# Minibinder mutations against biotin carboxyl carrier protein

Target, biotin carboxyl carrier protein of acetyl-CoA carboxylase from the PVC group: MKKNDLSVFEIEKDGFRLKLQKDPATQSAAATSPAGSSPSQTETTISETAPSTPQSVESLLLREIVSPMVGTFYRSGSPDGPPFVDVGKTVTEDTVVCIIEAMKVMNEIKAETGGVIAEVVAENGKPVQFGQVLFRVR

Starting binder, 67 residues: SSKEERERIFRKLNKAAHKLLELFEEAEDKGDDEEMEEIRKAYQRLNKIMQEFYDGKIDNVEVEIEN

Here is the predicted structure of the unmutated complex.
């Protein structure tokens, strides 16, 4: 029995068509080398990584809570309510840290890690993308 | 490198998700509840694919967007 349809899903509306397809029956086509026997990488002397912000060292040591979906970020479950978390709050894996709203559905986002909130990166009421950093955890 | 290809695919997936959100809003403005539900289901399936791709469970996704 062959997996009949490798197309994962397809949606078509007037003026818009989206088709996604996984490649599950691929033989192990070896990783394709990128083209370019002459990569136009800058070979100029490395730019010092110095400058930046003093916080970059701590940021490298922190874990990140990222958005699992595209939508609008909210820090609280109600307009006048307190935020779920703020800097200094201890969270566990099951702690709700924010809401991502999409298509009129409010999705509670759990921390999925334990620790202390070090930074709230996303802005309340602003759009976020899948994989966008929402919080950093120490 | 394959890292750059993954970033491009991921960017296309995010763009597709934004398009579905726009289509949902348009369907809502028309009061077309059936279309809204179809788009919502498509979004949920898209989000599942994005999660699998982000987690590294799948390495290759062909994305086709036509408008």
């Amino acid at each position: 029995m062959k997996k009949n349809d490798l197309s994962v899903f397809e949606i078509e509306k007037d003026g818009f068509r989206l088709k996604l397809q996984k490649d599950p029956a691929t033989q192990s086509a070896a990783a394709t080398s990128p083209a370019g026997s002459s990569p136009s990488q800058t070979e100029t002397t490395i730019s010092e990584t110095a400058p930046s912000t003093p916080q970059s060292v701590e940021s490298l040591l922190l874990r990140e809570i990222v958005s699992p979906m595209v939508g609008t970020f909210y820090r609280s479950g109600s307009p006048d309510g307190p935020p779920f978390v703020d800097v200094g709050k201890t969270v566990t894996e099951d702690t709700v840290v924010c809401i991502i709203e999409a298509m009129k559905v409010m999705n509670e986002i759990k921390a999925e890690t334990g620790g202390v909130i070090a930074e709230v990166v996303a802005e309340n009421g602003k759009p976020v993308q899948f994989g966008q950093v929402l919080f950093r955890v120490r | 490198s394959s890292k750059e290809e993954r970033e491009r695919i991921f960017r296309k997936l995010n763009k597709a998700a934004h398009k579905l959100l726009e289509l949902f809003e348009e369907a809502e403005d028309k009061g077309d509840d059936e279309e809204m539900e179809e788009i919502r289901k498509a979004y949920q399936r898209l989000n599942k694919i994005m999660q699998e791709f982000y987690d590294g469970k799948i390495d290759n996704v062909e994305v086709e967007i036509e408008n």

The site combines a target strand running from Arg17 to Lys22, nearby hydrophobic side chains, and target loops around Met69, Met103 and Phe130. The binder meets it with two helices and a C-terminal strand.

All structures and binding effects here are computed, and none is measured. Each design mutates the baseline, the best binder so far. Residues belong to the binder unless called the target's.

## The helices and the target loops

Q: Helix residue Asn47 hydrogen-bonds to the backbone of target Pro68 and contacts target Met69 and Phe130. Strand residue Val61 grazes target Gln21. Does N47F/V61N improve or worsen predicted binding?

A: It worsens it greatly. Phe47 packs against target Pro68 and Met69, and the binder shifts. A bulky ring that cannot hydrogen-bond may fit poorly here, though V61N could contribute.

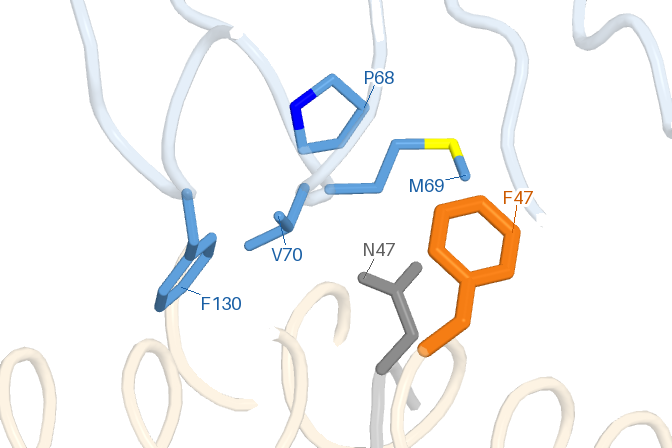
N47F beside target Pro68, Met69 and Phe130, with the old side chain gray, the new one orange and target residues blue. In every panel, a dashed line is a polar contact in that particular model; the discussion ignores those that don't recur across predictions.

Q: Asn14 bonds to the backbone of target Phe130, Gln51 touches that residue, and Leu21 contacts target Val70, Ala102 and Met103. Does N14I/L21I/Q51I weaken or strengthen the modelled grip?

A: It weakens it sharply. Ile51 adds target Pro68, but Ile14 loses the hydrogen bond and Ile21 misses target Ala102. Either loss could matter.

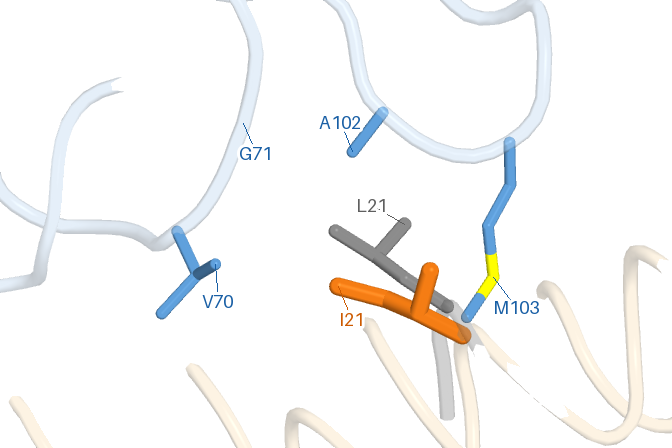
L21I beside target Val70, Ala102 and Met103.

Q: Glu28 brushes target Lys104, Glu38 forms a salt bridge with target Lys13, and Leu46 contacts target Phe9 and Leu20. What is the impact of E28D/E38D/L46Y on predicted binding strength?

A: It decreases. Asp28 gains a salt bridge, but Asp38, probably too short, loses one, and Tyr46 loses target Phe9.

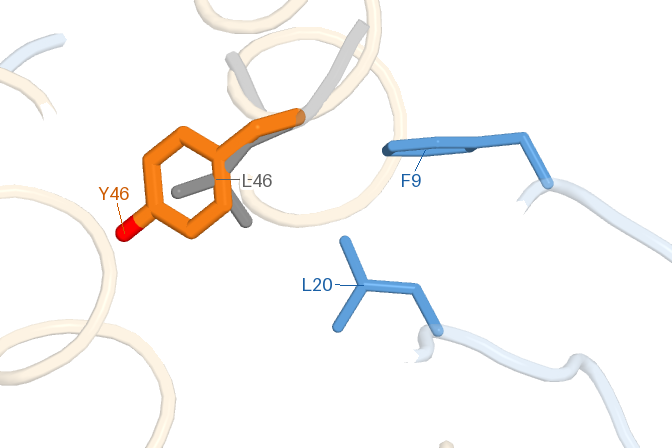
L46Y beside target Phe9 and Leu20.

Q: Ser1 has no steady contact, Phe10 rests on target Phe130, and Leu21 and Asn47 sit as before. How does predicted affinity change with S1Y/F10Y/L21I/N47F?

A: It falls steeply. Tyr10 gains backbone hydrogen bonds, but Ile21 retains only target Val70, and Phe47 forfeits the bond to target Pro68. Both recurring mutations are suspects, though neither is isolated.

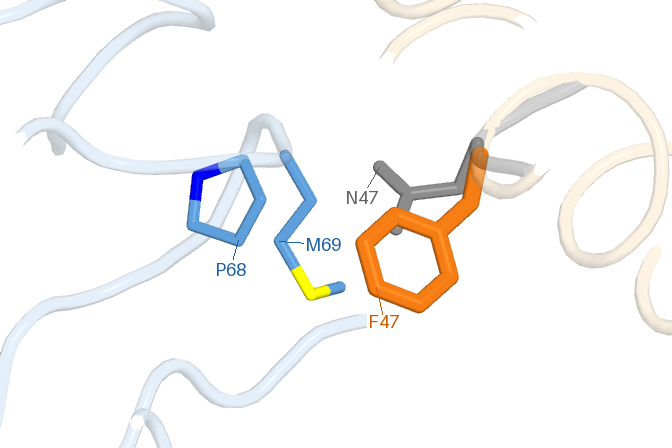
N47F near target Pro68 and Met69, with the old binder laid onto the new pose.

Q: Tyr43 contacts target Met69, Ala102 and Met103 and bonds to the backbone of target Val70. Arg40 bonds to the backbone of target Met103, Glu38 pairs with target Lys13, and Ser1 is free. After S1N/E38I/R40K/Y43K, how well is the binder expected to bind?

A: Far less well, and no reliable placement emerges. Exchanging a well-packed ring for a charge at 43 is a plausible cause, as is removing the acid at 38.

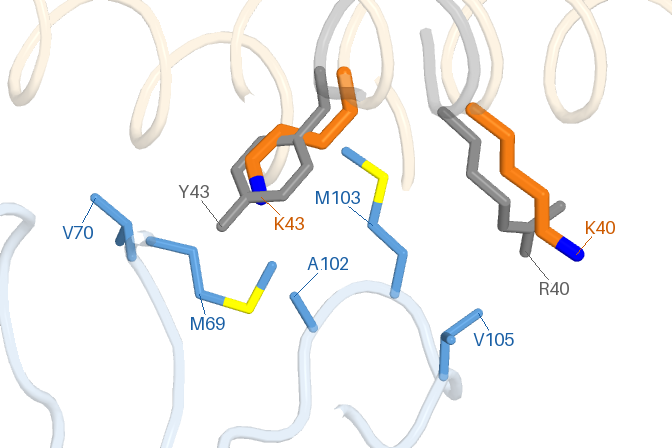
Y43K and R40K near target Met69, Val70 and Met103.

## The strand and the helix faces

Q: Lys48 has no steady contact, loop residue Asn60 hydrogen-bonds to target Asp23, and Glu62 pairs its backbone with target Gln21. Does K48G/N60Y/E62N improve or worsen predicted binding?

A: It improves it, and all three mutations enter the baseline. Asn62 keeps the pairing, while Tyr60 merely skims the target. The contacts do not explain the gain.

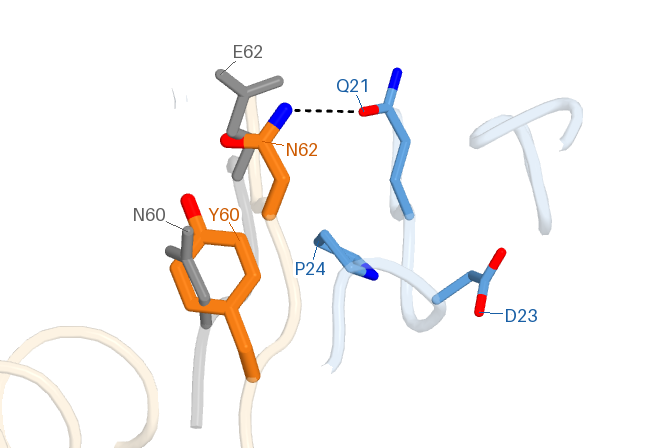
N60Y and E62N beside target Gln21, Asp23 and Pro24.

Q: Tyr43 and Asn47 bond to the backbones of target Val70 and Pro68, and Glu64 pairs with target Lys19. Does Y43V/N47Y/E64Q weaken or strengthen the modelled grip?

A: It weakens it greatly. Gln64 keeps its pairing and Tyr47 takes over the bond to target Val70, but Val43 reaches only target Met103. Relocating the tyrosine apparently cannot replace the original arrangement.

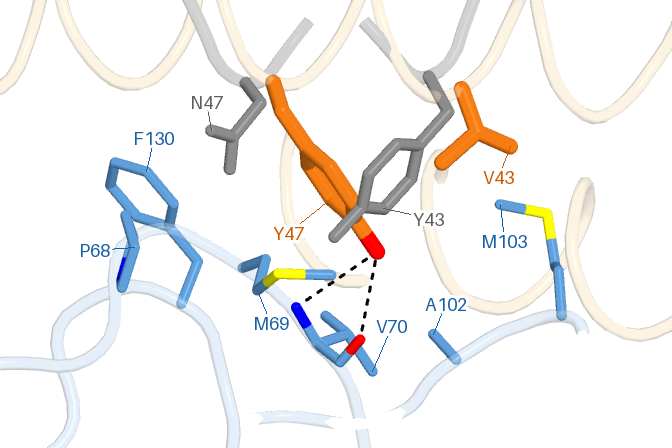
N47Y and Y43V among target Pro68, Met69, Val70 and Met103.

Q: Phe10 and Gln51 touch target Phe130, Leu46 contacts target Leu20, and Tyr60 skims target residues 21, 22 and 24. What does F10V/L46E/Q51Y/Y60H do to predicted binding strength?

A: It decreases markedly. His60 bonds to target Asp23 and Tyr51 to target Glu112, but Asn47 loses its hydrogen bond. Placing the charged Glu46 against a leucine is probably costly.

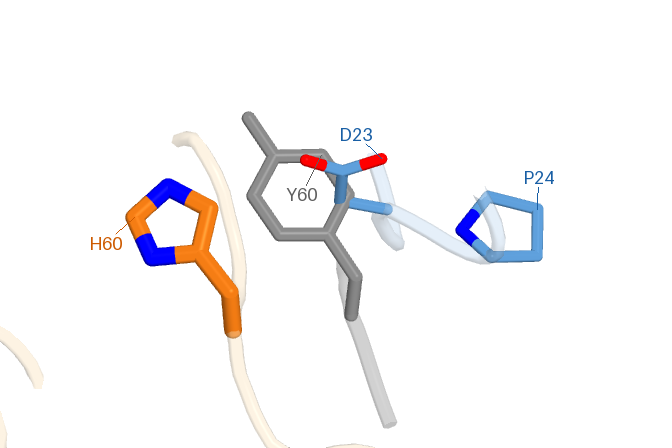
Y60H beside target Asp23 and Pro24.

Q: Ala42 contacts target Phe9 and Ile11, Met50 touches target Phe130, and Glu64 pairs with target Lys19. How does predicted affinity change with A42I/M50F/E64Y?

A: It falls. Phe50 and Tyr64 keep their partners, but Ile42 loses target Phe9, and Asn47 loses target Pro68 and Met69. Added bulk may unseat the second helix.

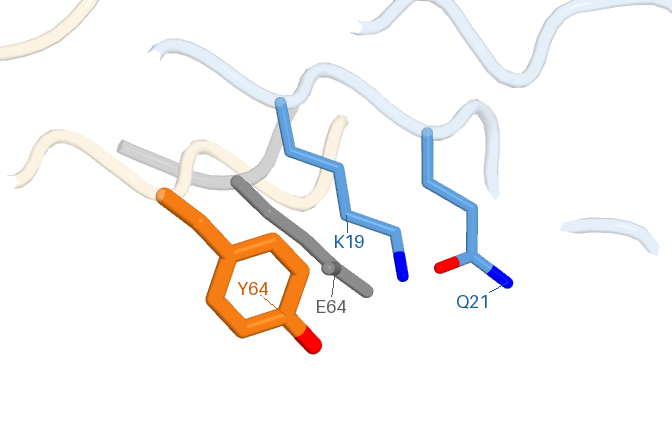
E64Y beside target Lys19 and Gln21.

Q: His18 touches target Val70, Glu35 target Lys13, Gln51 target Phe130, and Ile58 target Lys22. After H18F/E35S/Q51I/I58V, how well is the binder expected to bind?

A: Better than before, making this the baseline. Phe18 extends to target Pro127 and Gln129, Ser35 hydrogen-bonds to target Lys13, and Ile51 and Val58 keep their partners. Any of the four could help.

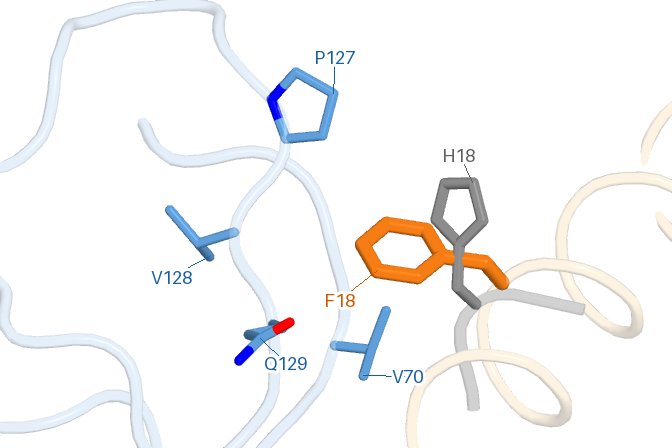
H18F beside target Val70, Pro127 and Gln129.

## Around target Phe130 and Lys22

Q: Phe10 and Met50 both pack against target Phe130. Does F10V/M50W improve or worsen predicted binding?

A: It worsens it. Val10 hardly reaches that ring. Trp50 spreads onto target Pro68 and Gly131, while Ile51 and Tyr54 lose target Phe130, suggesting that it crowds its neighbors.

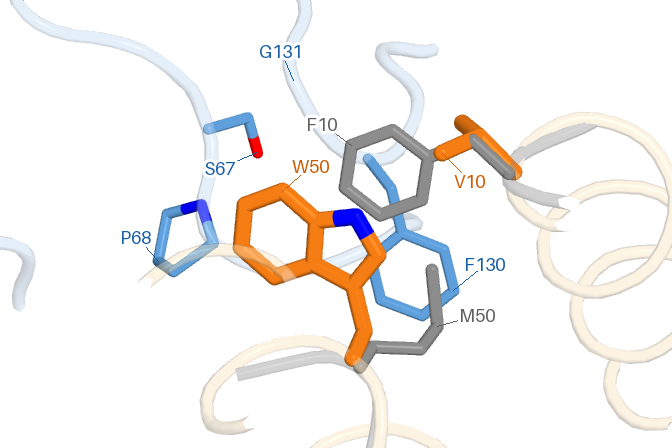
M50W and F10V near target Pro68, Phe130 and Gly131.

Q: Ile49 contacts target Leu20 and Lys22, and Val58 also touches that lysine. Does I49L/V58Y weaken or strengthen the modelled grip?

A: Neither, so the baseline stays. Leu49 keeps both contacts, and Tyr58 adds a hydrogen bond to the lysine, perhaps too exposed to water to help.

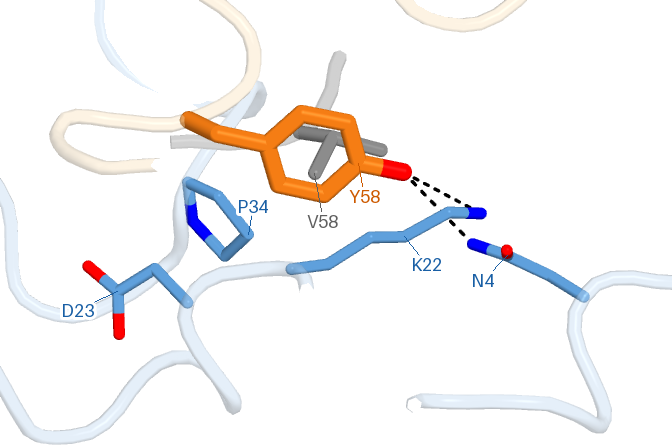
V58Y beside target Lys22 and Asp23.

Q: Phe18 covers target Val70, Pro127 and Gln129, and Val61 touches target Leu20. What is the impact of F18Q/V61I on predicted binding strength?

A: It is essentially unaffected, and the baseline stays. Ile61 keeps its contact, while Gln18 only brushes the target. The ring at 18 therefore seems dispensable.

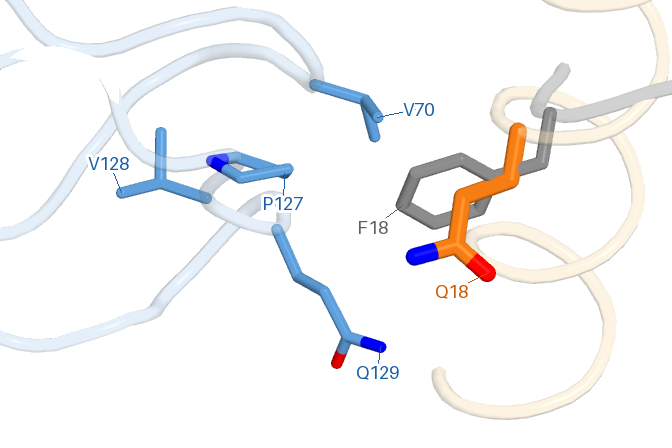
F18Q beside target Val70, Pro127 and Gln129.

Q: Phe10 rests on target Phe130, and Ile39 lightly touches target Ile11 and Met103. How does predicted affinity change with F10M/I39L?

A: It rises, and both mutations join the baseline. The two positions keep their partners, and Phe24 gains target Lys104. Flexible methionine may fit the target's ring better, but the contacts leave the cause unclear.

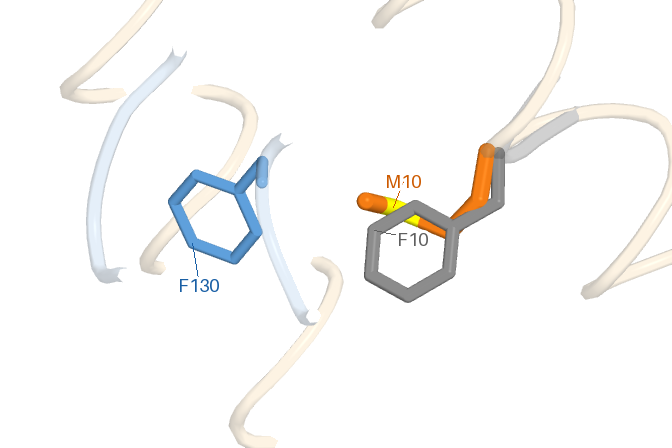
F10M beside target Phe130.

## The charged rim and the strand pairing

Q: Leu23 packs against target Phe16, and Ala42 against target Phe9. After L23G/A42R, how well is the binder expected to bind?

A: Less well. Gly23 abandons its partner, and Arg42 moves to target Ile11 and the backbone of target Glu12. Salt bridges to target Lys13 and Lys22 disappear. Glycine may destabilize the helix, and position 42 may lack room.

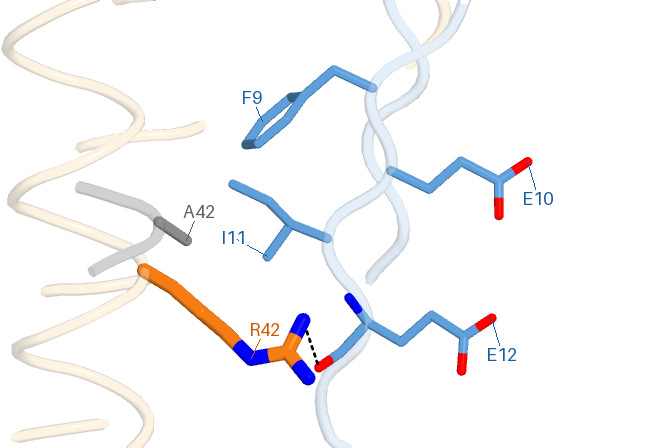
A42R beside target Phe9, Ile11 and Glu12.

Q: Arg40 and Arg45 bond to the backbones of target Met103 and Leu6, with Arg45 also near positive target Lys22. Ile51 touches target Phe130. Does R40K/R45Q/I51E improve or worsen predicted binding?

A: Neither, so the baseline stays. Both hydrogen bonds vanish, but all three positions keep their packing. Reduced charge repulsion may offset the loss.

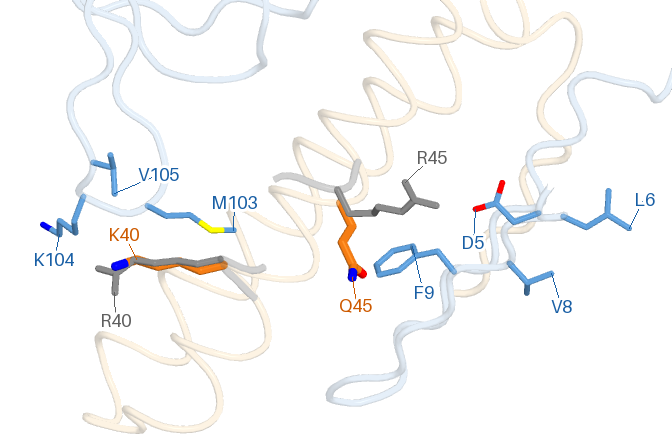
R45Q and R40K near target Leu6, Phe9 and Met103.

Q: Leu13 contacts target Leu20, Met50 target Phe130, and Ile65 target Phe16, while Glu64 pairs with target Lys19. Does L13H/M50Y/E64R/I65Q weaken or strengthen the modelled grip?

A: It weakens it drastically, and the binder shifts. His13 joins Tyr50 at target Phe130, Gln65 loses its hydrophobic partner, and Arg64 disengages. Repulsion from target Lys19 may help disrupt the strand pairing.

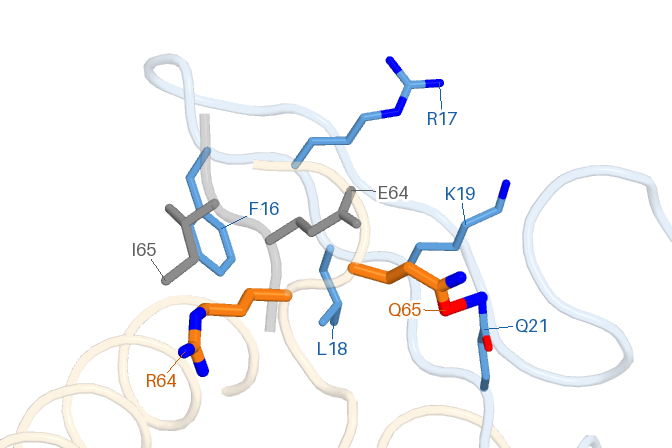
E64R and I65Q near target Phe16 and Lys19.

Q: Glu28 now forms a salt bridge with target Lys104, and Glu66 pairs its backbone with target Arg17. What does E28R/E66D do to predicted binding strength?

A: Very little, and the baseline stays. Asp66 preserves the pairing, and Arg28 packs against the lysine despite their like charges. Asn47 also loses its hydrogen bond, so neither that bond nor the salt bridge seems essential alone.

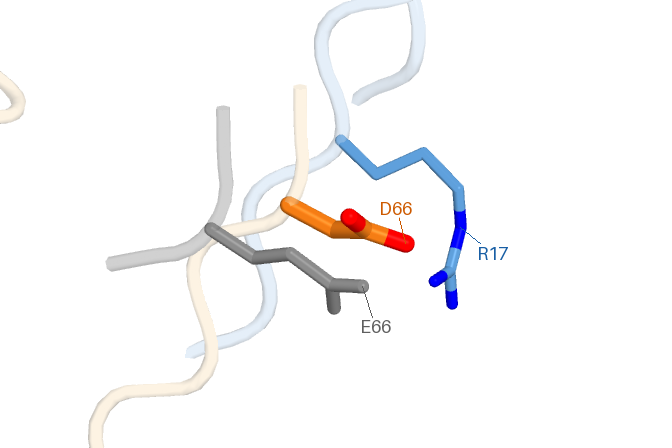
E66D beside target Arg17.

## The whole interface

The best design carries F10M/H18F/E35S/I39L/K48G/Q51I/I58V/N60Y/E62N. It is predicted to bind far better than the starting binder, with a confidently modelled interface.

Its sequence: SSKEERERIMRKLNKAAFKLLELFEEAEDKGDDESMEELRKAYQRLNGIMIEFYDGKVDYVNVEIEN

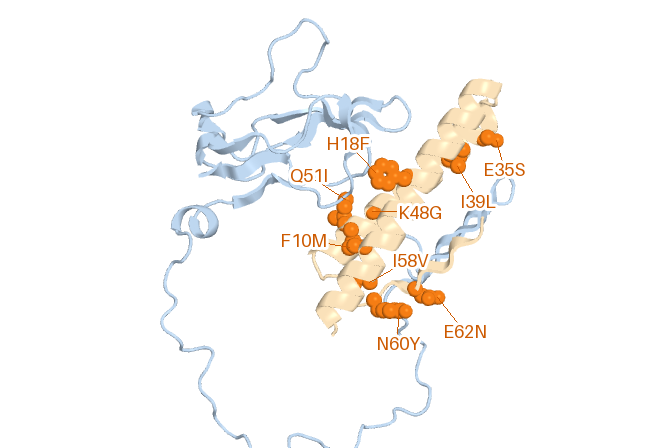
The final complex, with the target pale blue, the binder pale orange and side chains that differ from the start as orange spheres.

Because mutations come in groups, each position's role is an inference. The predictions favor Leu21 and Tyr43 against target Val70, Ala102 and Met103, with a small, polar Asn47 beside target Pro68. Around target Phe130, they favor methionines at 10 and 50 and a hydrogen-bonding Asn14.

Along the target's N-terminal strands, they favor hydrophobic Leu13, Leu23 and Ile65, a small Ala42, and Glu38 opposite target Lys13. Backbone pairing through positions 62, 64 and 66 should stay intact, while side chains at 18, 28, 51 and 58 appear tolerant.

The predictions disfavor aromatic rings at 47 or 50, valine at 10, isoleucine at 21, bulk at 42, and charges at 43 or 46. Extra hydrogen bonds seem to offer little when the surrounding packing is disturbed.